# Tuning a nanobody against a Lacimicrobium ferredoxin-type protein

Our target is a 2Fe-2S ferredoxin-type domain-containing protein from Lacimicrobium: MTAIRFIQPDGNAITINAESGVSLMVAAQENDLPGMAAICGGCCSCGTCHVQLPPESAEKVPAPYVGEQQILAQLPTATSGSRLACQVVVTDALENISVQLLEP

Our starting binder is a nanobody: DVQLVESGGGVVQPGGSLRLSCVASGYDFSYLSMGWYRQAPGKEREKVAHITIYGHASYADSAKGRFTISRDESKNTVYLQMNSLRPEDTAAYYCRALPWEDIADYWGQGTLVTVSS

Co-folded model of the target and the binder:
């Protein structure tokens, strides 16, 4: 189990214990987080699972695949820390990180 | 330990403006997500604004169009510019810091804003 804090767009923060091997999106949905529930289902076709990761975490996760990069490039709020939550797999390396959800 | 010191509160007339400041120390400011909350007497603390470490700002419906959150990395400071103030904005305003590699929350002691004629 890996403790991950999800920060809502308005600053509300909820810490969950996520199972290694699931995506950040699945972990959020399993814990009924209000900013992630029932959004894209992990199809990597929408920007509604757009999150911002800490700079150091970028070295701890695989680089975005081409499909993810294309969706991120279309989001006006995307930054160097932006990922789609469905494409980020939870590992022990992500213990105690915060993940910032963005408004759709 | 993150330490937060708010300032800039005071008494203003309706329609006036105030700028709140919150100076953060004890942590790398570039890794702090920052927010402003307020609590009126007898009410629950409510969210006003939030700004990510990448500078993306969001606002409660009551603040949209009137308040602006910003951050100054060189001064380790987050600001709340409050314009078109109304009596219902009267509250204690609190700065909140959320470190990205720590699940703890940090709060300032608050600064009082009173809007009355």

The site we will look at includes the target's strand residues Arg5, Ile7, Gln52, Ser98 and Gln100, loop residues Pro9, Asp10 and Pro54, and helical residues Pro55 and Glu56. We number each chain sequentially, without an antibody numbering scheme.

Every structure here is predicted, and every verdict on binding is computed from those structures rather than measured. Each trial makes one substitution in the best design so far, the incumbent. We begin with the starting nanobody, which has no reliable modelled placement on the target.

## Trial 1: tyrosine 54 to phenylalanine

We first remove the hydroxyl from the binder's Tyr54, in CDR2, whose contacts we cannot yet assign. The variant is predicted to be a weaker binder than the incumbent. Its placement is also uncertain, so we have no structural explanation.

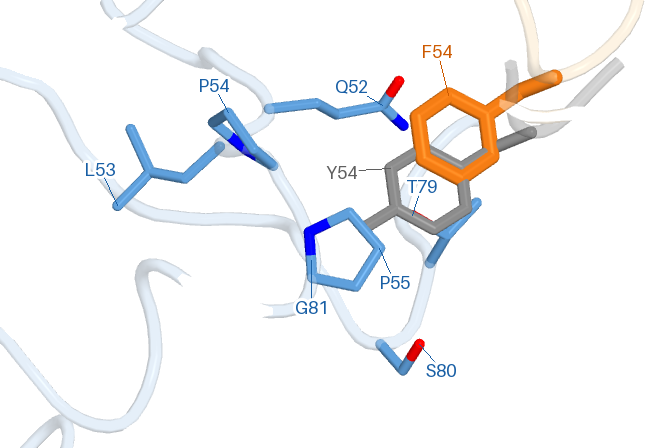
Tyrosine 54 to phenylalanine near target Gln52, Pro54 and Ser80, with the old side chain gray, the new one orange and target residues blue. The close-ups each come from a single predicted structure, whose polar contacts are dashed; the text counts only contacts that most of the models share.

## Trial 2: tryptophan 100 to asparagine

In CDR3, the binder's bulky Trp100, with no established partners, becomes small and polar. Our calculations indicate that this disfavors complex formation. No dependable pose emerges to tell us why.

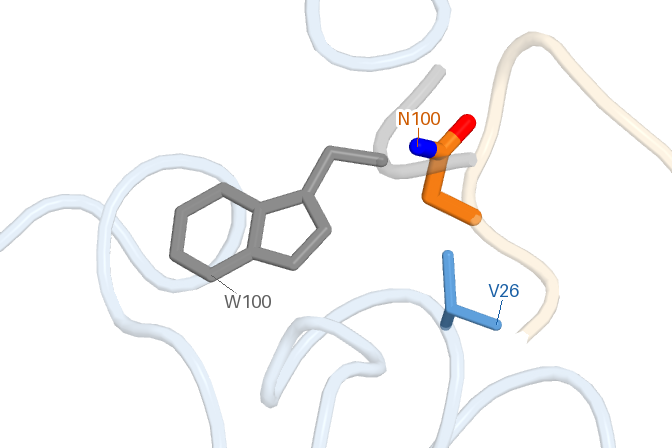
Tryptophan 100 to asparagine with target Val26, the old binder laid onto the new pose.

## Trial 3: tyrosine 54 to methionine

Back at the binder's Tyr54, we trade the ring for a flexible, nonpolar chain. This variant is predicted to bind less avidly than the incumbent. Neither replacement helps here, and neither gives contacts we can trust.

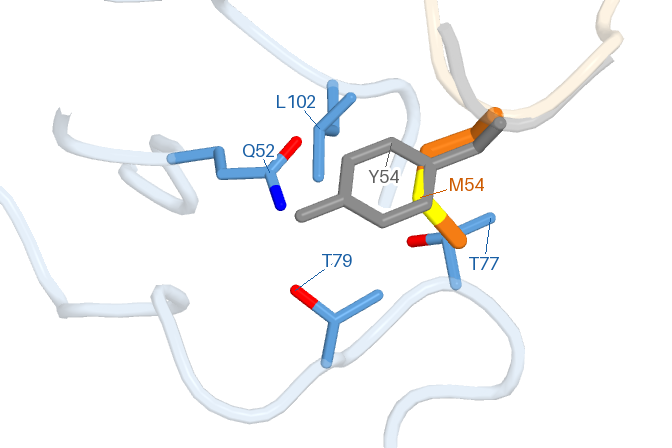
Tyrosine 54 to methionine with target Gln52, Thr77 and Leu102, the old binder laid onto the new pose.

## Trial 4: serine 33 to methionine

The binder's Ser33, in CDR1 and likewise without assigned contacts, becomes longer and greasier. The result is a weaker predicted binder, still with no settled position on the target.

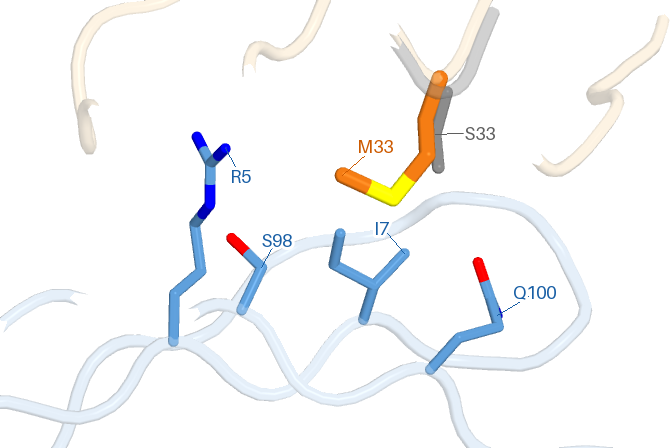
Serine 33 to methionine, shown with target Arg5, Ile7, Ser98 and Gln100.

## Trial 5: tyrosine 31 to tryptophan

Nearby in CDR1, we enlarge the ring of the binder's Tyr31, whose partners are also unknown. The calculations say this disfavors the complex. The docking remains too uncertain to supply a reason.

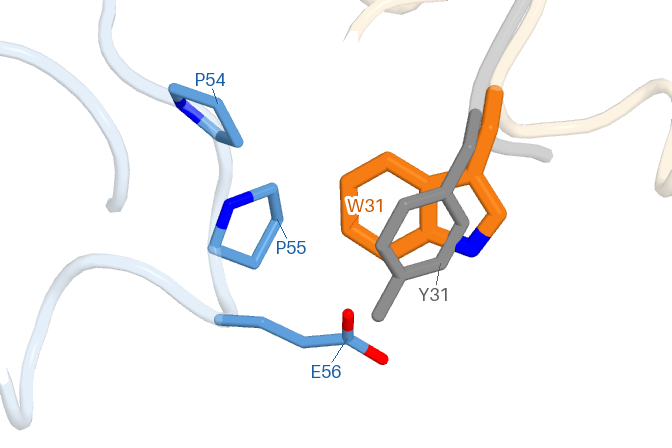
Tyrosine 31 to tryptophan, shown with target Pro54, Pro55 and Glu56.

## Trial 6: tryptophan 100 to proline

Now the binder's Trp100 becomes proline, which restricts the backbone and has no amide hydrogen to donate. We expect this variant to bind less avidly than the incumbent. Again there is no trustworthy pose, and the starting nanobody stays in place.

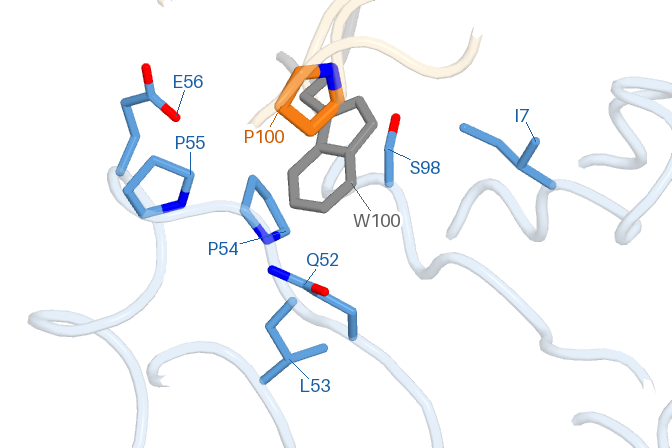
Tryptophan 100 to proline, shown with target Ile7, Gln52, Pro54 and Ser98.

## Trial 7: histidine 50 to serine

At the start of CDR2, the binder's His50, with no assigned contacts, gives up its ring for a small hydroxyl side chain. The variant is predicted to be a stronger binder, and it becomes the incumbent.

We now have a pose to read, although Ser50 itself makes no consistent contact with the target. The benefit may be indirect, with the smaller residue leaving room for its neighbors to settle.

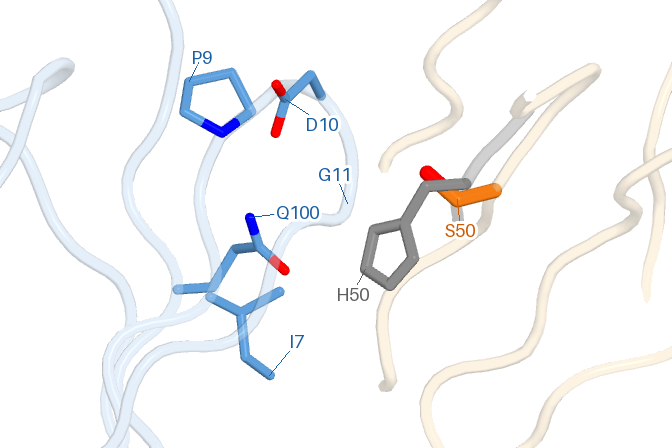
Histidine 50 to serine, shown with target Ile7, Pro9, Asp10 and Gln100.

## Trial 8: tryptophan 100 to leucine

In this incumbent, the binder's Trp100 lies against target Ile7, Gln52, Leu53, Pro54, Ser98 and Gln100, and its backbone hydrogen-bonds to that of Ser98. We put leucine there. Our calculations indicate that this strongly favors complex formation, so we carry it forward alongside Ser50.

Leucine keeps the backbone bond and the packing on Gln52, Pro54 and Ser98, while the nanobody shifts. The binder's Tyr27 now hydrogen-bonds to target Glu56, Tyr31 meets Gln52, and Ser33 meets Ile7. In exchange, the binder's Lys47 loses its bond to the target's Pro9 backbone and its packing on Asp10, and Thr52 loses its bond to target Gln52.

Notice that leucine touches less than tryptophan does. A plausible reading is that this compact, nonpolar side chain still covers the patch while letting CDR1 reach the surface.

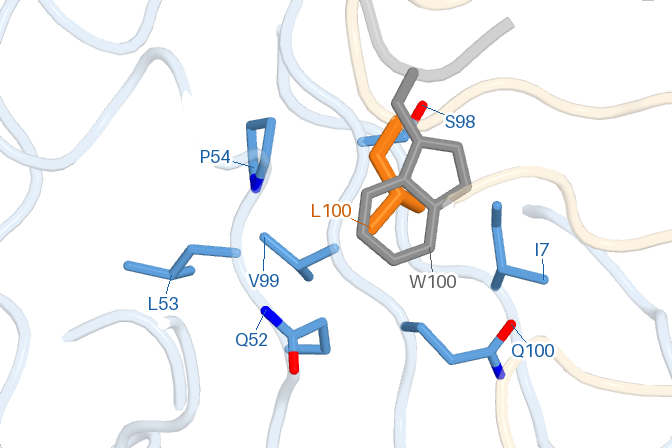
Tryptophan 100 to leucine, shown with target Ile7, Gln52, Pro54 and Ser98.

## Trial 9: leucine 100 to lysine

The binder's Leu100, resting on target Gln52, Pro54 and Ser98, now becomes long and positively charged. This variant is predicted to bind far less avidly than the incumbent. The reliable pose disappears, perhaps because a charge is costly to bury against this uncharged patch.

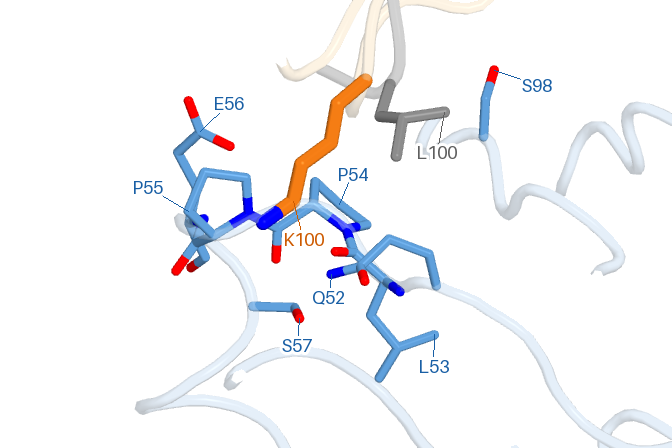
Leucine 100 to lysine with target Gln52, Pro54, Glu56 and Ser98, the variant laid onto the earlier design's pose.

## Trial 10: alanine 104 to aspartate

The binder's Ala104, in CDR3, hydrogen-bonds through its backbone to target Arg5. We give it an acidic side chain. The variant is a weaker predicted binder than the incumbent.

Aspartate keeps the backbone bond but forms no salt bridge with the arginine. Elsewhere, the binder's Tyr54 gains contact with target Gln52 and His56 bonds to target Glu103, while Leu100 comes off Gln52. That loss, or an unpaired charge at the interface, may outweigh the gains.

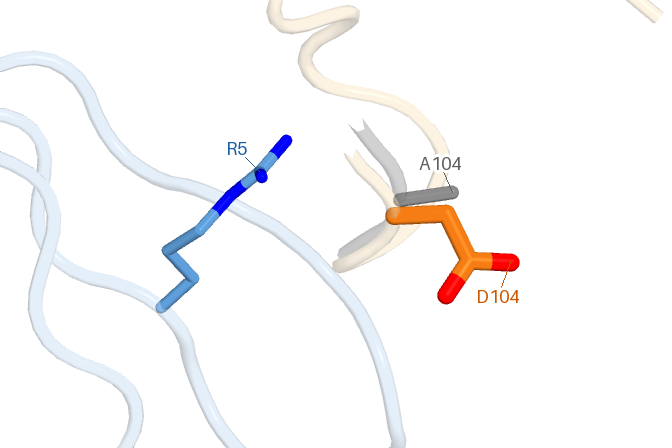
Alanine 104 to aspartate, shown with target Arg5.

## Trial 11: isoleucine 103 to leucine

Next door, the binder's Ile103 also bonds through its backbone to target Arg5, and it packs against Arg5 and Asn96. Leucine moves the branch point of the side chain. Our calculations indicate that this disfavors the complex.

Leucine retains those contacts and even reaches target Thr15, so the contacts do not explain the result. Isoleucine's preference for an extended backbone is one possibility.

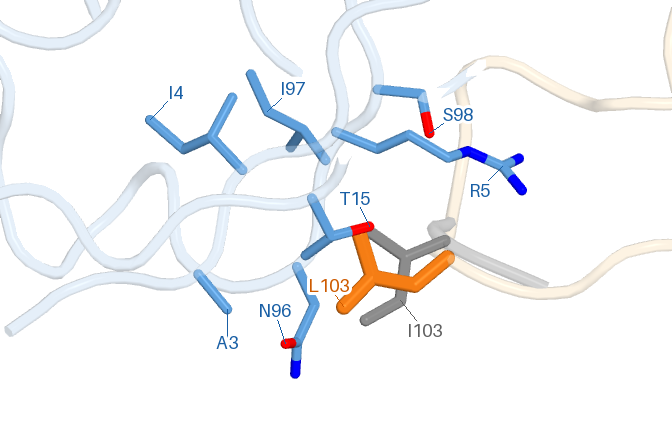
Isoleucine 103 to leucine, shown with target Arg5, Thr15 and Asn96.

## Trial 12: serine 33 to asparagine

The binder's Ser33 now sits against target Ile7, and we replace it with a larger polar residue. We expect this variant to bind less avidly than the incumbent.

Asparagine leaves Ile7 and hydrogen-bonds to target Gln100, and the pose moves. The binder's Tyr31 leaves target Gln52 and takes over the Glu56 bond from Tyr27, while Lys47 regains its earlier contacts with target Pro9 and Asp10. Together with the methionine result, this suggests that position 33 suits a small side chain.

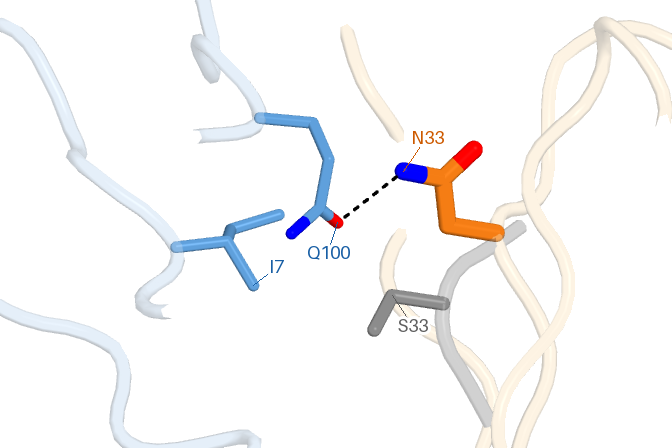
Serine 33 to asparagine, shown with target Ile7 and Gln100.

## Trial 13: glutamate 101 to tyrosine

The binder's Glu101, in CDR3, lies close to target Glu56, one negative charge beside another. We substitute a neutral aromatic residue. The variant is predicted to be a much weaker binder than the incumbent.

Tyrosine packs against target Pro54 and Ile97 and bonds to the Glu56 backbone. But the nanobody shifts, and CDR1 loses the links from Tyr27 to Glu56, Tyr31 to Gln52 and Ser33 to Ile7. The local gain seems to come at the expense of the wider fit.

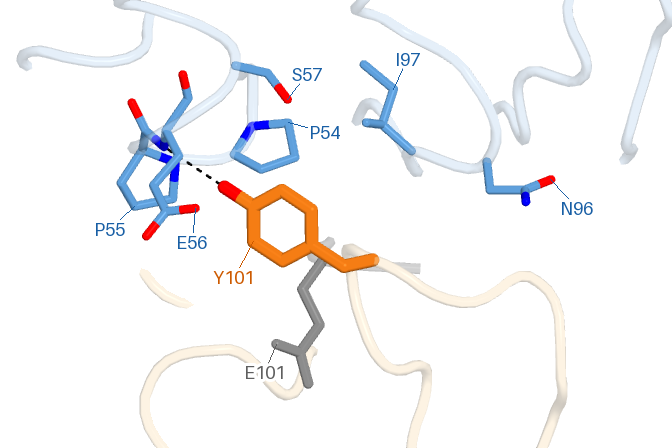
Glutamate 101 to tyrosine, shown with target Pro54, Glu56 and Ile97.

## Trial 14: leucine 100 to phenylalanine

We return to the binder's Leu100, on target Gln52, Pro54 and Ser98, and try a nonpolar ring. The calculations say this strongly disfavors complex formation, and no credible pose remains.

Hydrophobicity alone is evidently not enough. Nor is size the whole story, since the larger tryptophan does support a pose. Leucine's branched shape may be what matters.

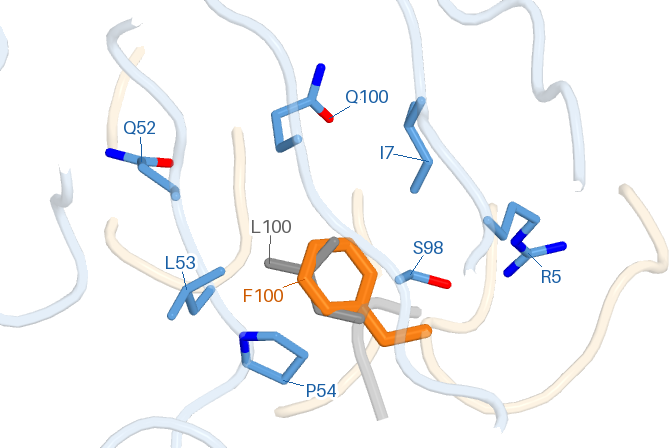
Leucine 100 to phenylalanine, shown with target Ile7, Gln52, Pro54 and Ser98.

## Trial 15: isoleucine 53 to proline

In CDR2, the binder's Ile53 rests against target Gln52 and Gln100. We change it to proline. This variant is predicted to bind more avidly, and it becomes the incumbent, with Ser50 and Leu100 retained.

Proline keeps the same partners, and the gains appear in CDR1. The binder's Ser30 backbone bonds to target Gln52, while Tyr31 packs on Pro54 and bonds to Ser80. A shorter, more rigid residue may let the neighboring loop sit closer.

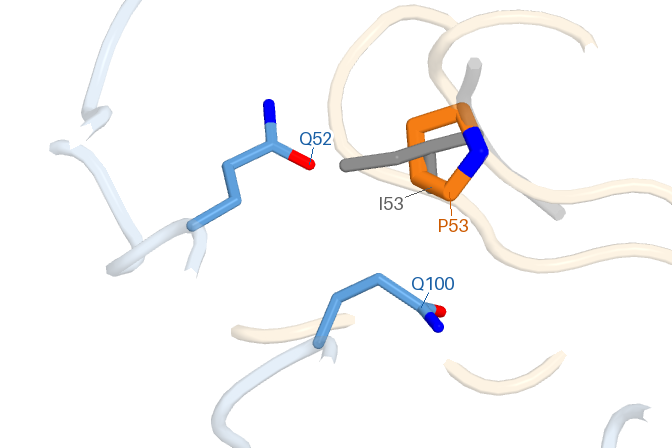
Isoleucine 53 to proline, shown with target Gln52 and Gln100.

## Trial 16: glutamate 101 to asparagine

The binder's Glu101 is still near target Glu56, and this time we remove the charge without adding bulk. The variant is a much weaker predicted binder than the incumbent.

Asparagine only grazes target Pro54 and Asn96. The pose shifts, the binder's Tyr27 surrenders Glu56 to Tyr31, and Ser30 loses its bond to target Gln52. So a bulky ring is not needed to disturb the arrangement.

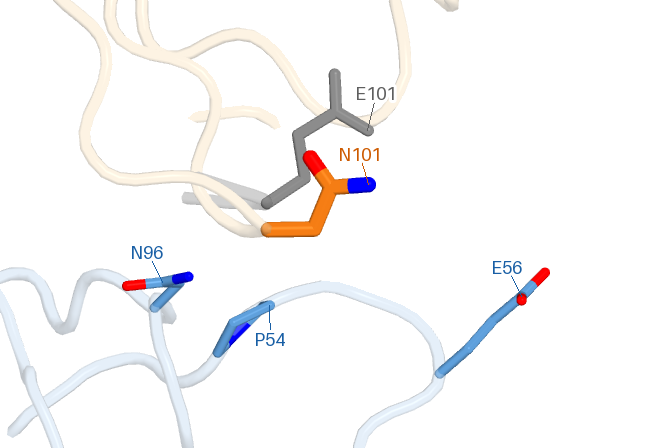
Glutamate 101 to asparagine, shown with target Pro54, Glu56 and Asn96.

## Trial 17: glutamate 101 to tryptophan

Here the binder's Glu101, beside target Glu56, becomes the largest aromatic residue. Our calculations indicate that this disfavors the complex, so the incumbent stays.

Tryptophan packs against target Pro54, Ser57, Lys60 and Ile97 and bonds to the Pro55 backbone, which may soften the loss. Yet the pose shifts again, costing the same Tyr27 and Ser30 contacts. Every replacement of Glu101 separates Tyr27 from Glu56 and returns Lys47 to the target's Pro9 backbone. We can infer that glutamate helps maintain the favored pose, though its contacts do not tell us how.

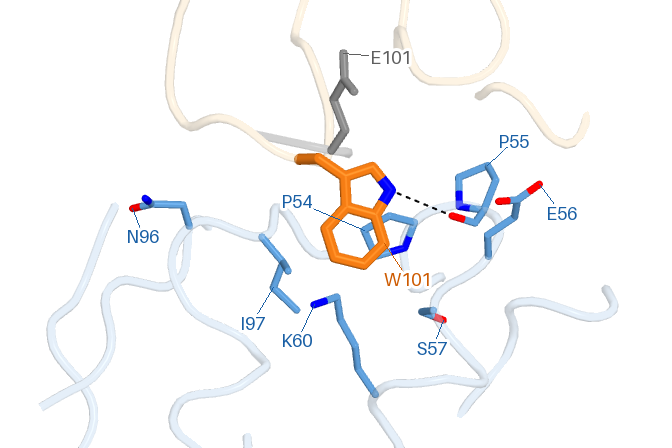
Glutamate 101 to tryptophan, shown with target Pro54, Pro55, Lys60 and Ile97.

## The resulting design

The best design overall combines histidine 50 to serine, isoleucine 53 to proline and tryptophan 100 to leucine: DVQLVESGGGVVQPGGSLRLSCVASGYDFSYLSMGWYRQAPGKEREKVASITPYGHASYADSAKGRFTISRDESKNTVYLQMNSLRPEDTAAYYCRALPLEDIADYWGQGTLVTVSS

Its interface is modelled with confidence, and it is predicted to bind far more strongly than the starting nanobody.

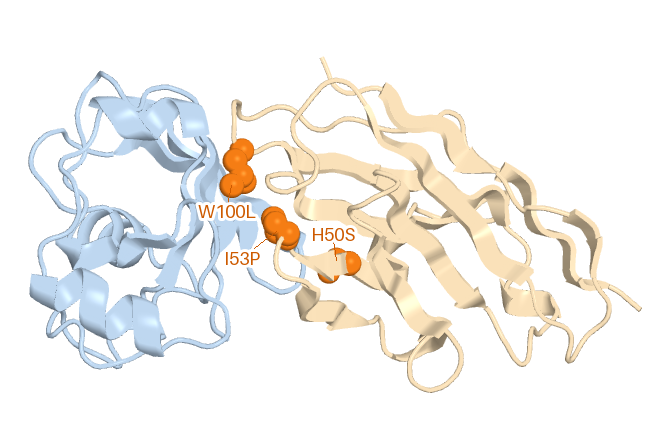
The whole final complex, with the target pale blue, the binder pale orange and the side chains that differ from the start as orange spheres.

## What this target wants from a binder

The predictions favor a CDR3 that holds the target's strands largely through its backbone. The binder's Pro99, Asp102, Ile103 and Ala104 bond this way to target Arg5, and Leu100 and Asp102 to Ser98, while Asp105 forms a salt bridge with Arg5. Among the side chains tried, the preference is for branched, nonpolar leucine at 100, glutamate at 101, isoleucine at 103 and small, uncharged alanine at 104.

In CDR1, the modelled interface uses Tyr27 and Tyr31, whose rings and hydroxyls engage target Glu56 and the patch around Gln52, Pro54 and Ser80. A small Ser33 fits against Ile7. In CDR2, the predictions favor compact residues: Ser50, which in this design bonds to the target's Asp10 backbone, and Pro53, against Gln52 and Gln100. The binder's Tyr54 rests on target Thr77 and Leu102, though its alternatives, like that of Tyr31, are tested only without a reliable pose.

The predictions argue against a ring or a positive charge at binder position 100, extra bulk at 33, an acid at 104, and neutralizing Glu101 merely because it lies near another acid. Above all, they discourage adding contacts at one residue when the price is pulling CDR1 out of place.